Designing a minibinder for a DUF2513 domain-containing protein

The target was a DUF2513 domain-containing protein from Bacillota.

Target sequence: MKLNQDCVRDALLAIEDIGTINNRLSLSDLLNTDFCKKYDINNLGYTVSKLLEAGFINASTINSLGGKGFIIRSITWDGHQFLDNIRDKDIWDKTKSIISKVSSVSLPILSDVAKNVLLQKLGLD

Starting binder: MTIAELRRWLRERGNARLSREEEQILRSLEREKREAEEEGDEEELEELEEAERIIAGVFARRYANQ

Here is the predicted structure of the unmutated complex.
């Protein structure tokens, strides 16, 4: 299953939007948001698993015969920095354009590319 | 920084090695640049050169922090 970059951004936006100090968010909670209702649960679950793996969210996994589930608690500091870098549509579109030149990019590399795009736009190299 | 400059920079640092993912990314860019040059697609080549500069810079920074 390929990582959907827009789903990554939309999942983080959804967690930020509906999150509170004592979060126990599920994939169903994310799917009920305007950000994530367009995604199927398998693609969203894959996205959440990669966000957890990359250290961008705090979550627990729940493994069952029905599939993988999550209890999502928060966005980490690294996750917030990543989201802030890609919140601007121009930065996000440029980041996607750059990574589209290659087949597959992990979230840590995607995050570093987005940071670099932002630094270039600001003239900070 | 070009891919060639990155590879030279890493060799000069001795034990620095690109991961399998990073190497695959660079080889993909090299292939895409070659194809754009052969097709005379100047706009695509310019975009690929920008992607190269950003990605090579990203990789250099990852190893500069070691």
């Amino acid at each position: 299953m390929k990582l959907n970059q827009d789903c990554v951004r939309d999942a983080l936006l959804a967690i930020e939007d509906i999150g509170t100090i004592n979060n126990r968010l599920s994939l169903s909670d994310l799917l009920n948001t305007d950000f994530c209702k367009k995604y199927d649960i398998n693609n969203l679950g894959y996205t959440v698993s990669k966000l957890l793996e990359a250290g961008f969210i705090n979550a627990s996994t729940i493994n069952s015969l029905g599939g993988k589930g999550f209890i999502i608690r928060s966005i980490t500091w690294d996750g917030h920095q990543f989201l802030d870098n890609i919140r601007d549509k121009d930065i996000w579109d440029k980041t996607k354009s750059i990574i589209s030149k290659v087949s597959s990019v992990s979230l840590p590399i995607l995050s570093d590319v987005a940071k670099n795009v932002l630094l270039q736009k600001l003239g900070l190299d | 920084m070009t891919i060639a400059e990155l590879r030279r920079w890493l060799r000069e640092r001795g034990n620095a090695r690109l991961s399998r993912e990073e190497e695959q990314i660079l080889r993909s860019l090299e292939r895409e640049k070659r194809e754009a040059e052969e097709e005379g697609d100047e706009e695509e080549l310019e975009e690929l050169e920008e992607a190269e500069r950003i990605i090579a810079g990203v990789f250099a920074r990852r190893y500069a922090n070691q």

All structures and mutation effects described here were predicted by a model, and none was measured.

1. The I25→V mutation was predicted to spare affinity for the target. In the binder's second helix, I25 lay against the target's V102, V105 and I109. Valine, one carbon shorter, reached only V102, so the other two contacts apparently contributed little. The starting sequence remained the best design so far.

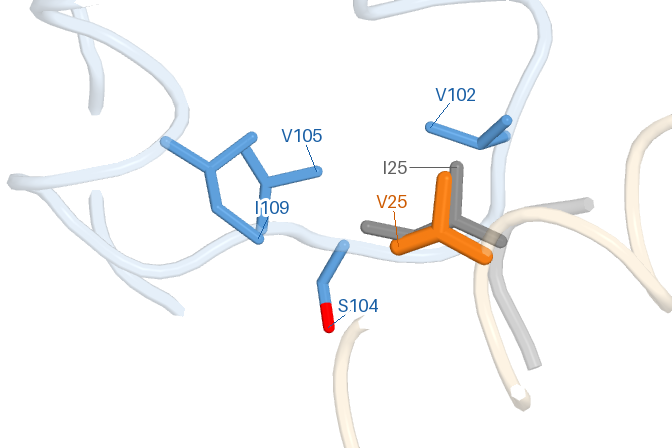
I25→V near the target's V102, V105 and I109, with the old side chain gray, the new one orange and target residues blue. In every panel, a dashed line is a polar contact in that particular model; only those that persist from model to model count as bonds in the text.

2. With E50→D + F59→Y, binding was expected to be poorer. Both positions lay in the binder's third helix. Aspartate preserved the salt bridge from position 50 to the target's K94, but tyrosine only grazed the target's I109, on which phenylalanine had rested. The added hydroxyl may have suited that nonpolar spot badly, although the mutations were not tested separately. Neither was kept.

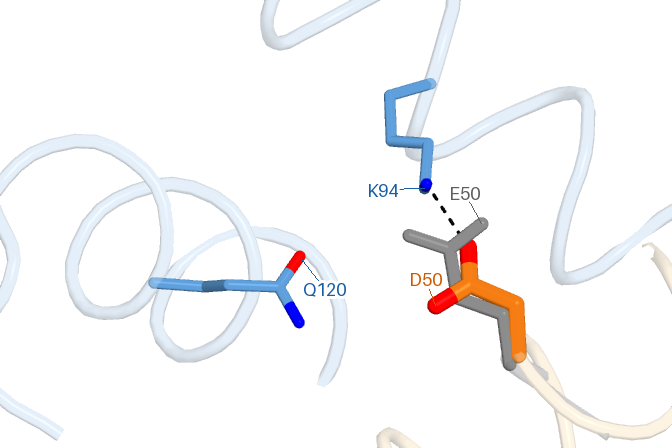
E50→D with the target's K94 and Q120.

3. According to the model, E21→V likely diminished binding by a wide margin. From the second helix, E21 had hydrogen-bonded to both the backbone and side chain of S106, in a target loop, and leaned on the target's I109. Valine, short and nonpolar, made no lasting contact, and binder residues I25, S28 and I54 each lost a contact too. This suggested that the glutamate anchored the binder, and E21 stayed.

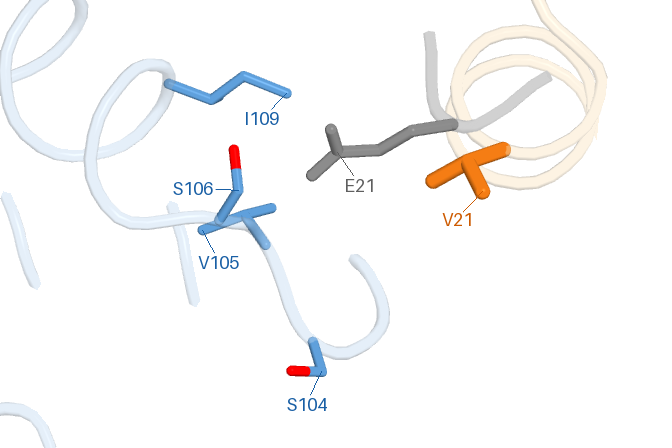
E21→V beside the target's S104, V105, S106 and I109.

4. The L48→V + A51→I mutations compromised predicted affinity. In the third helix, L48 had covered the target's K101, whose long hydrocarbon stem offers a nonpolar surface, and valine fell short of it. Isoleucine at 51 touched the same target residues as alanine, I98 and K101, while the binder's I54 lost the target's N116. Too little reach at 48 or too much bulk at 51 could have been responsible, and the pair was dropped.

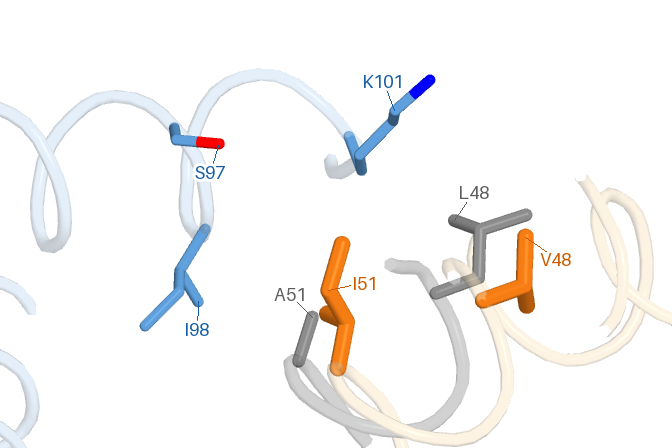
L48→V + A51→I facing the target's S97, I98 and K101.

5. With S28→E, binding was predicted to be better. Serine, in the second helix, had touched only the target's V102. The longer glutamate kept that contact and reached the target's S103, hydrogen-bonding to its backbone and side chain. Elsewhere, the binder's E50 gained the target's I98, and I25 lost V102. A carboxylate accepts hydrogen bonds well from exposed loop amides and hydroxyls, which plausibly explained the gain. This mutant became the best design so far.

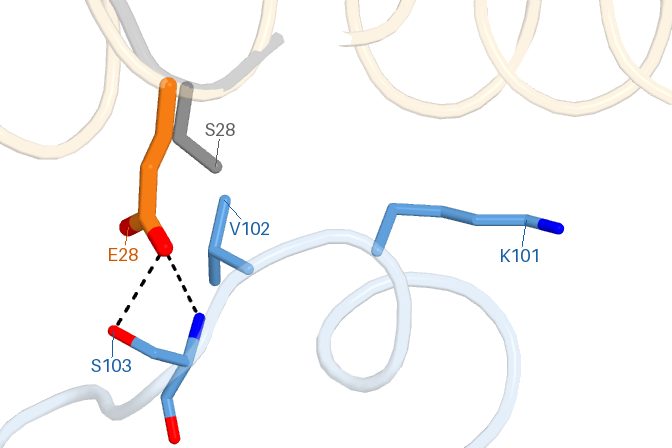
S28→E alongside the target's K101, V102 and S103.

6. The model indicated that E21→N likely weakened binding. Asparagine can form hydrogen bonds, but it is neutral and shorter than glutamate. It lost the target's S106 and I109 and merely brushed S104. Polarity alone therefore seemed insufficient here, and E21 was retained.

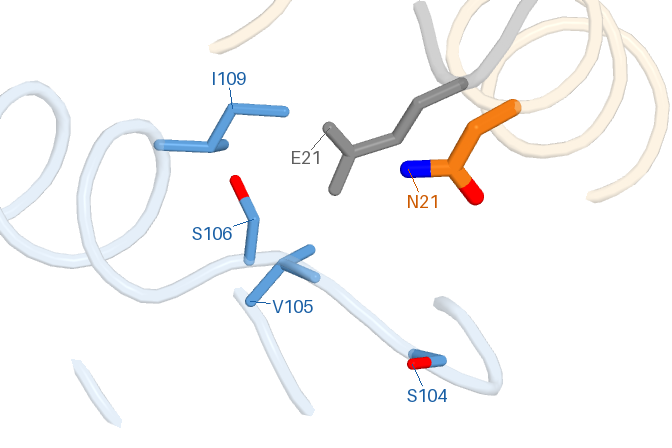
E21→N near the target's S104, S106 and I109.

7. The I54→H + I55→T mutations lowered computed affinity. Both isoleucines, in the third helix, had rested on the target's I98, with I54 also reaching N116 and Q120. Histidine kept I98, met V117 and hydrogen-bonded to Q120, but threonine made no steady contact, and the binder's V58 lost the target's V113. The new hydrogen bond probably could not repay the loss of nonpolar packing. The mutant was set aside.

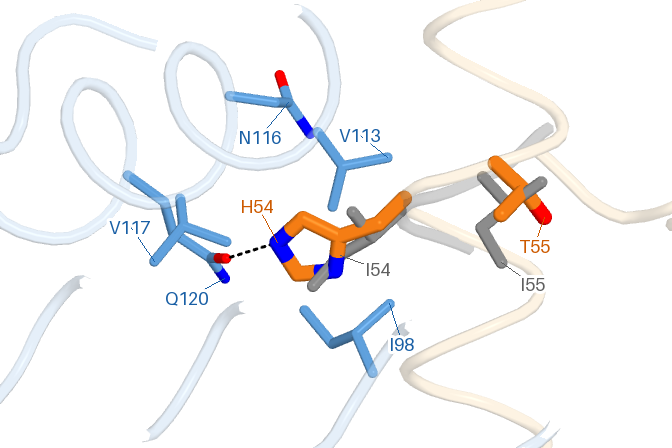
I54→H + I55→T among the target's I98, V113, N116, V117 and Q120.

8. Making E28→N was expected to leave binding poorer. Asparagine still hydrogen-bonded to the side chain of the target's S103, but lost the backbone bond and the packing on V102 and S103. The binder's I25 gained the target's V102 and V105, evidently without compensating. As at position 21, glutamate's reach or charge seemed to matter, and E28 stayed.

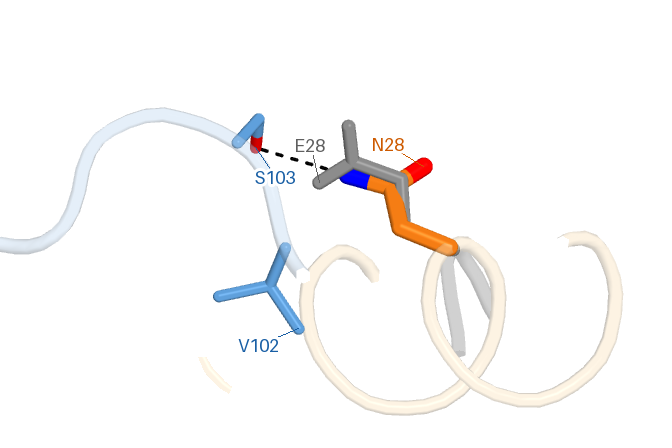
E28→N next to the target's V102 and S103.

9. Tried again with E28 present, I25→V had no clear effect on modelled binding. Isoleucine now touched only the target's I109, whereas valine skimmed V102, S104 and V105. Position 25 thus tolerated slight shortening in both backgrounds, and the best design so far was unchanged.

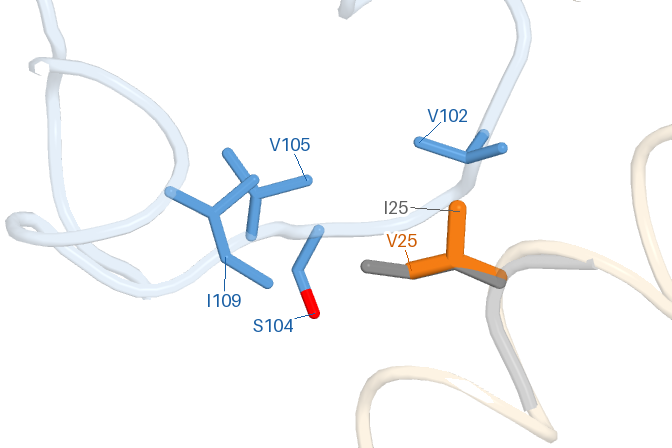
I25→V with the target's V102, S104, V105 and I109.

10. The L29→V + I54→V mutations left predicted affinity about level. In the second helix, position 29 went from resting on the target's V102 to scarcely reaching it. V54 gave up the target's Q120 but held I98 and N116. Both side chains remained nonpolar, which may be why the trimming was tolerated. Neither was carried forward.

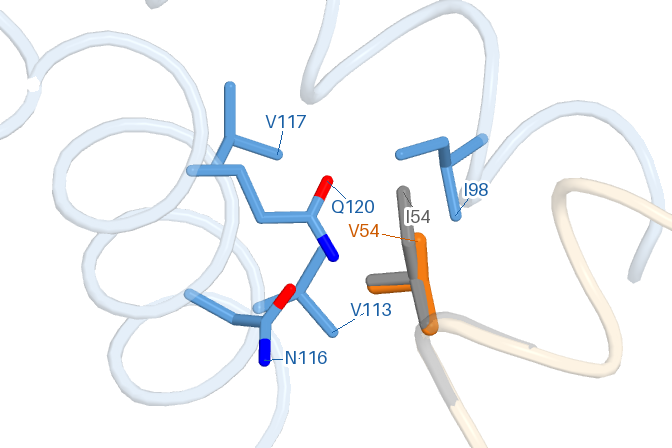
I54→V opposite the target's I98, N116 and Q120.

11. With Q24→R + V58→A, binding was expected to be better. Q24, in the second helix, had made no steady contact. Arginine, long and rich in hydrogen-bond donors, bonded to the target's S103 and S104, including the S104 backbone. In the third helix, alanine kept the target's D112 and N116 but gave up V113. The binder's I54 exchanged packing on N116 for a backbone hydrogen bond to it, R61 gained the target's L119, and E28 lost V102. The smaller residue may have let the helix settle closer, but the credit could not be divided. Both mutations joined E28 in the best design so far.

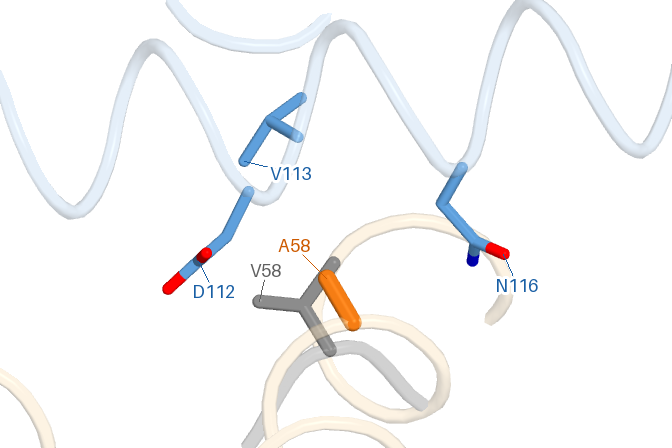
V58→A against the target's D112, V113 and N116.

12. By the model's account, I55→V likely left binding unchanged. Isoleucine had sat on the target's I98, whereas valine only brushed I98 and V113. Small gains and losses of contact elsewhere may have balanced out. Firm packing from this position seemed dispensable, though I55 was kept.

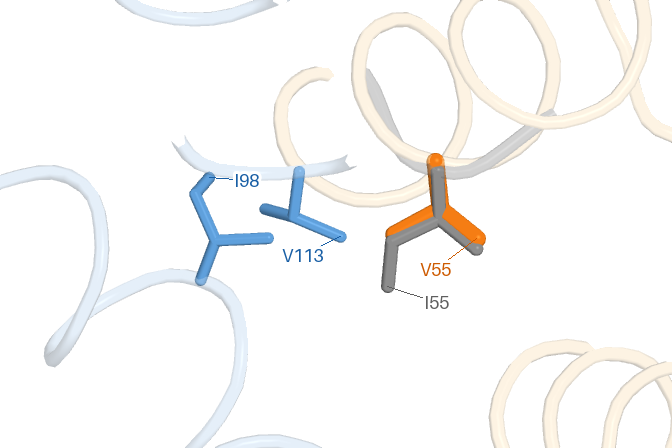
I55→V near the target's I98 and V113.

13. The E28→S + A58→V mutations were predicted to compromise affinity. They restored two starting residues while leaving R24 in place. Serine touched the target's V102 but lost both hydrogen bonds to S103. Valine regained the target's V113, yet the backbone bond from the binder's I54 to N116 disappeared, as did an R24 bond to the target's S104. The loss agreed with the earlier benefit of E28 but did not isolate position 58. E28 and A58 stayed.

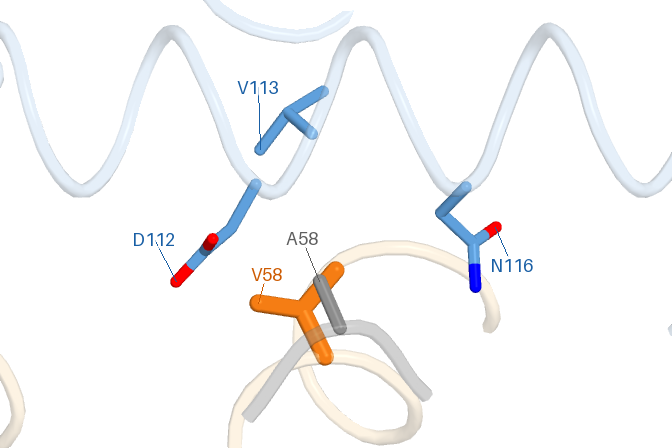
A58→V beside the target's D112, V113 and N116.

14. With E21→Y + E50→Y, modelled binding was poorer. Y21 lay on the target's V105, S106 and I109 and hydrogen-bonded to the backbone of the first two, but lost the bond to the S106 side chain. Y50 touched the target's K94 and I98 but, being uncharged, could not keep the salt bridge. Broad aromatic contact apparently did not replace the two carboxylates, and the mutant was discarded.

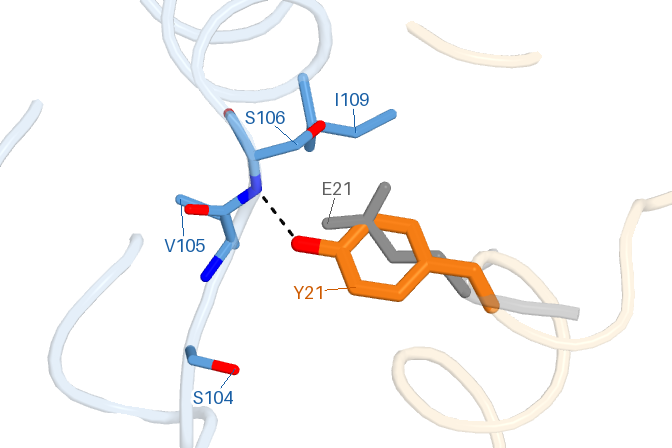
E21→Y along the target's S104, V105, S106 and I109.

15. In the model, E21→Y + E44→Q likely diminished binding greatly. This time Y21 hardly reached the target's I109 and formed no hydrogen bonds, so its earlier fit appeared unreliable. In the third helix, glutamine at 44 reduced a salt bridge with the target's K101 to a hydrogen bond. Either change could have contributed, and both glutamates were retained.

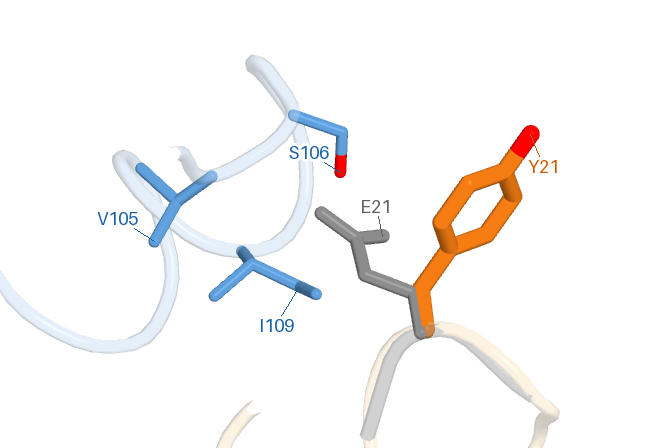
E21→Y with the target's V105, S106 and I109.

16. The R24→K + E50→D mutations spared computed affinity. Lysine kept a hydrogen bond to the target's S103 but lost S104. Aspartate lost the target's I98 but again paired with K94. Each preserved its charge and one polar link, which seemed to suffice. This cast suspicion on F59→Y in mutant 2, though the backgrounds differed. The best design so far stood.

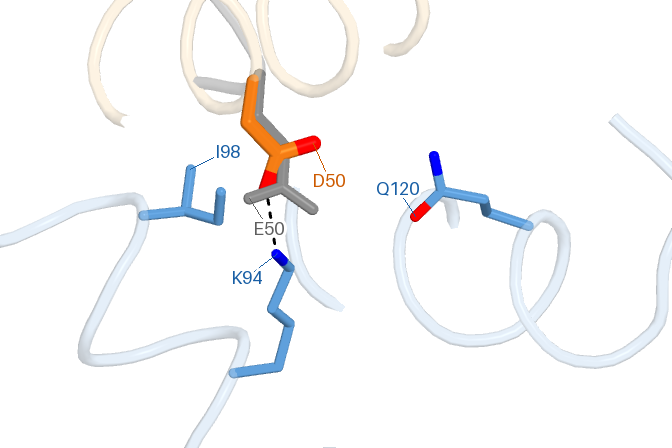
E50→D facing the target's K94, I98 and Q120.

17. With E32→D, binding was predicted to be comparable. Both acids, in the second helix, made only glancing contact with the target's K101, so length probably mattered little at this edge of the interface. The mutation was not adopted.

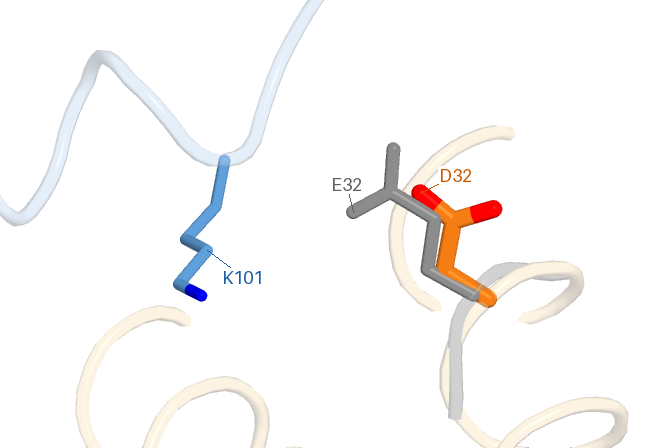
E32→D near the target's K101.

18. The model suggested that A51→L + R61→L diminished binding sharply. L51 touched the target's I98 and K101 as alanine had, but neighbouring binder residues L48, E50 and I54 each lost a contact, as though the larger side chain had wedged the helix away. Further along that helix, position 61 moved from the target's L119 to N116. The binder's E22 also came close to the target's D112, a like charge. Crowding at 51 would fit mutant 4 too, although neither mutant isolated it. The pair was not kept.

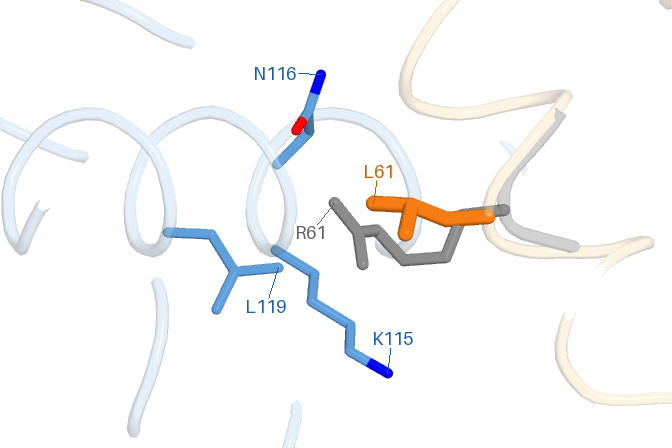
R61→L with the target's K115, N116 and L119.

The best design overall was mutant 11, carrying Q24→R + S28→E + V58→A. Its predicted binding was far better than that of the starting design, and the model was confident in its interface.

Final binder: MTIAELRRWLRERGNARLSREEERILRELEREKREAEEEGDEEELEELEEAERIIAGAFARRYANQ

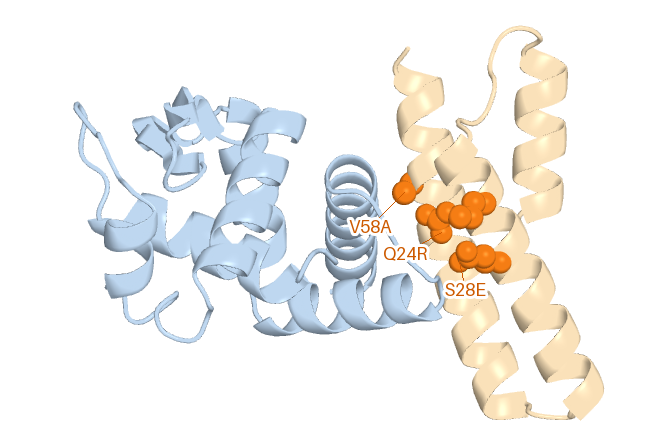
The final complex, with the target pale blue, the binder pale orange and the side chains that differ from the start as orange spheres.

Against this target, the predictions favored long polar side chains on the binder's second helix, facing the target's S103–S106 loop. The best-supported choices were glutamate at 21 for S106 and glutamate at 28 for S103. Arginine at 24 added bonds to the same loop, and lysine appeared acceptable there.

On the third helix, they favored complementary charges, with acids at 44 and 47 for the target's K101, an acid at 50 for K94, and arginine at 62 for D112, although 47 and 62 were never varied. Among these lay closely fitted packing: L48 and A51 on the target's K101, A51, I54 and I55 on I98, A58 on D112 and N116, F59 on I109, and R61 on L119. Valine was tolerated at 25, 29, 54 and 55.

The predictions argued most clearly against replacing E21 or E28 with shorter, neutral residues. With less certainty, because the mutations came in pairs, they also disfavored bulk at 51, polar residues at 54 and 55, tyrosine at 59, and removing the charges at 44, 50 or 61.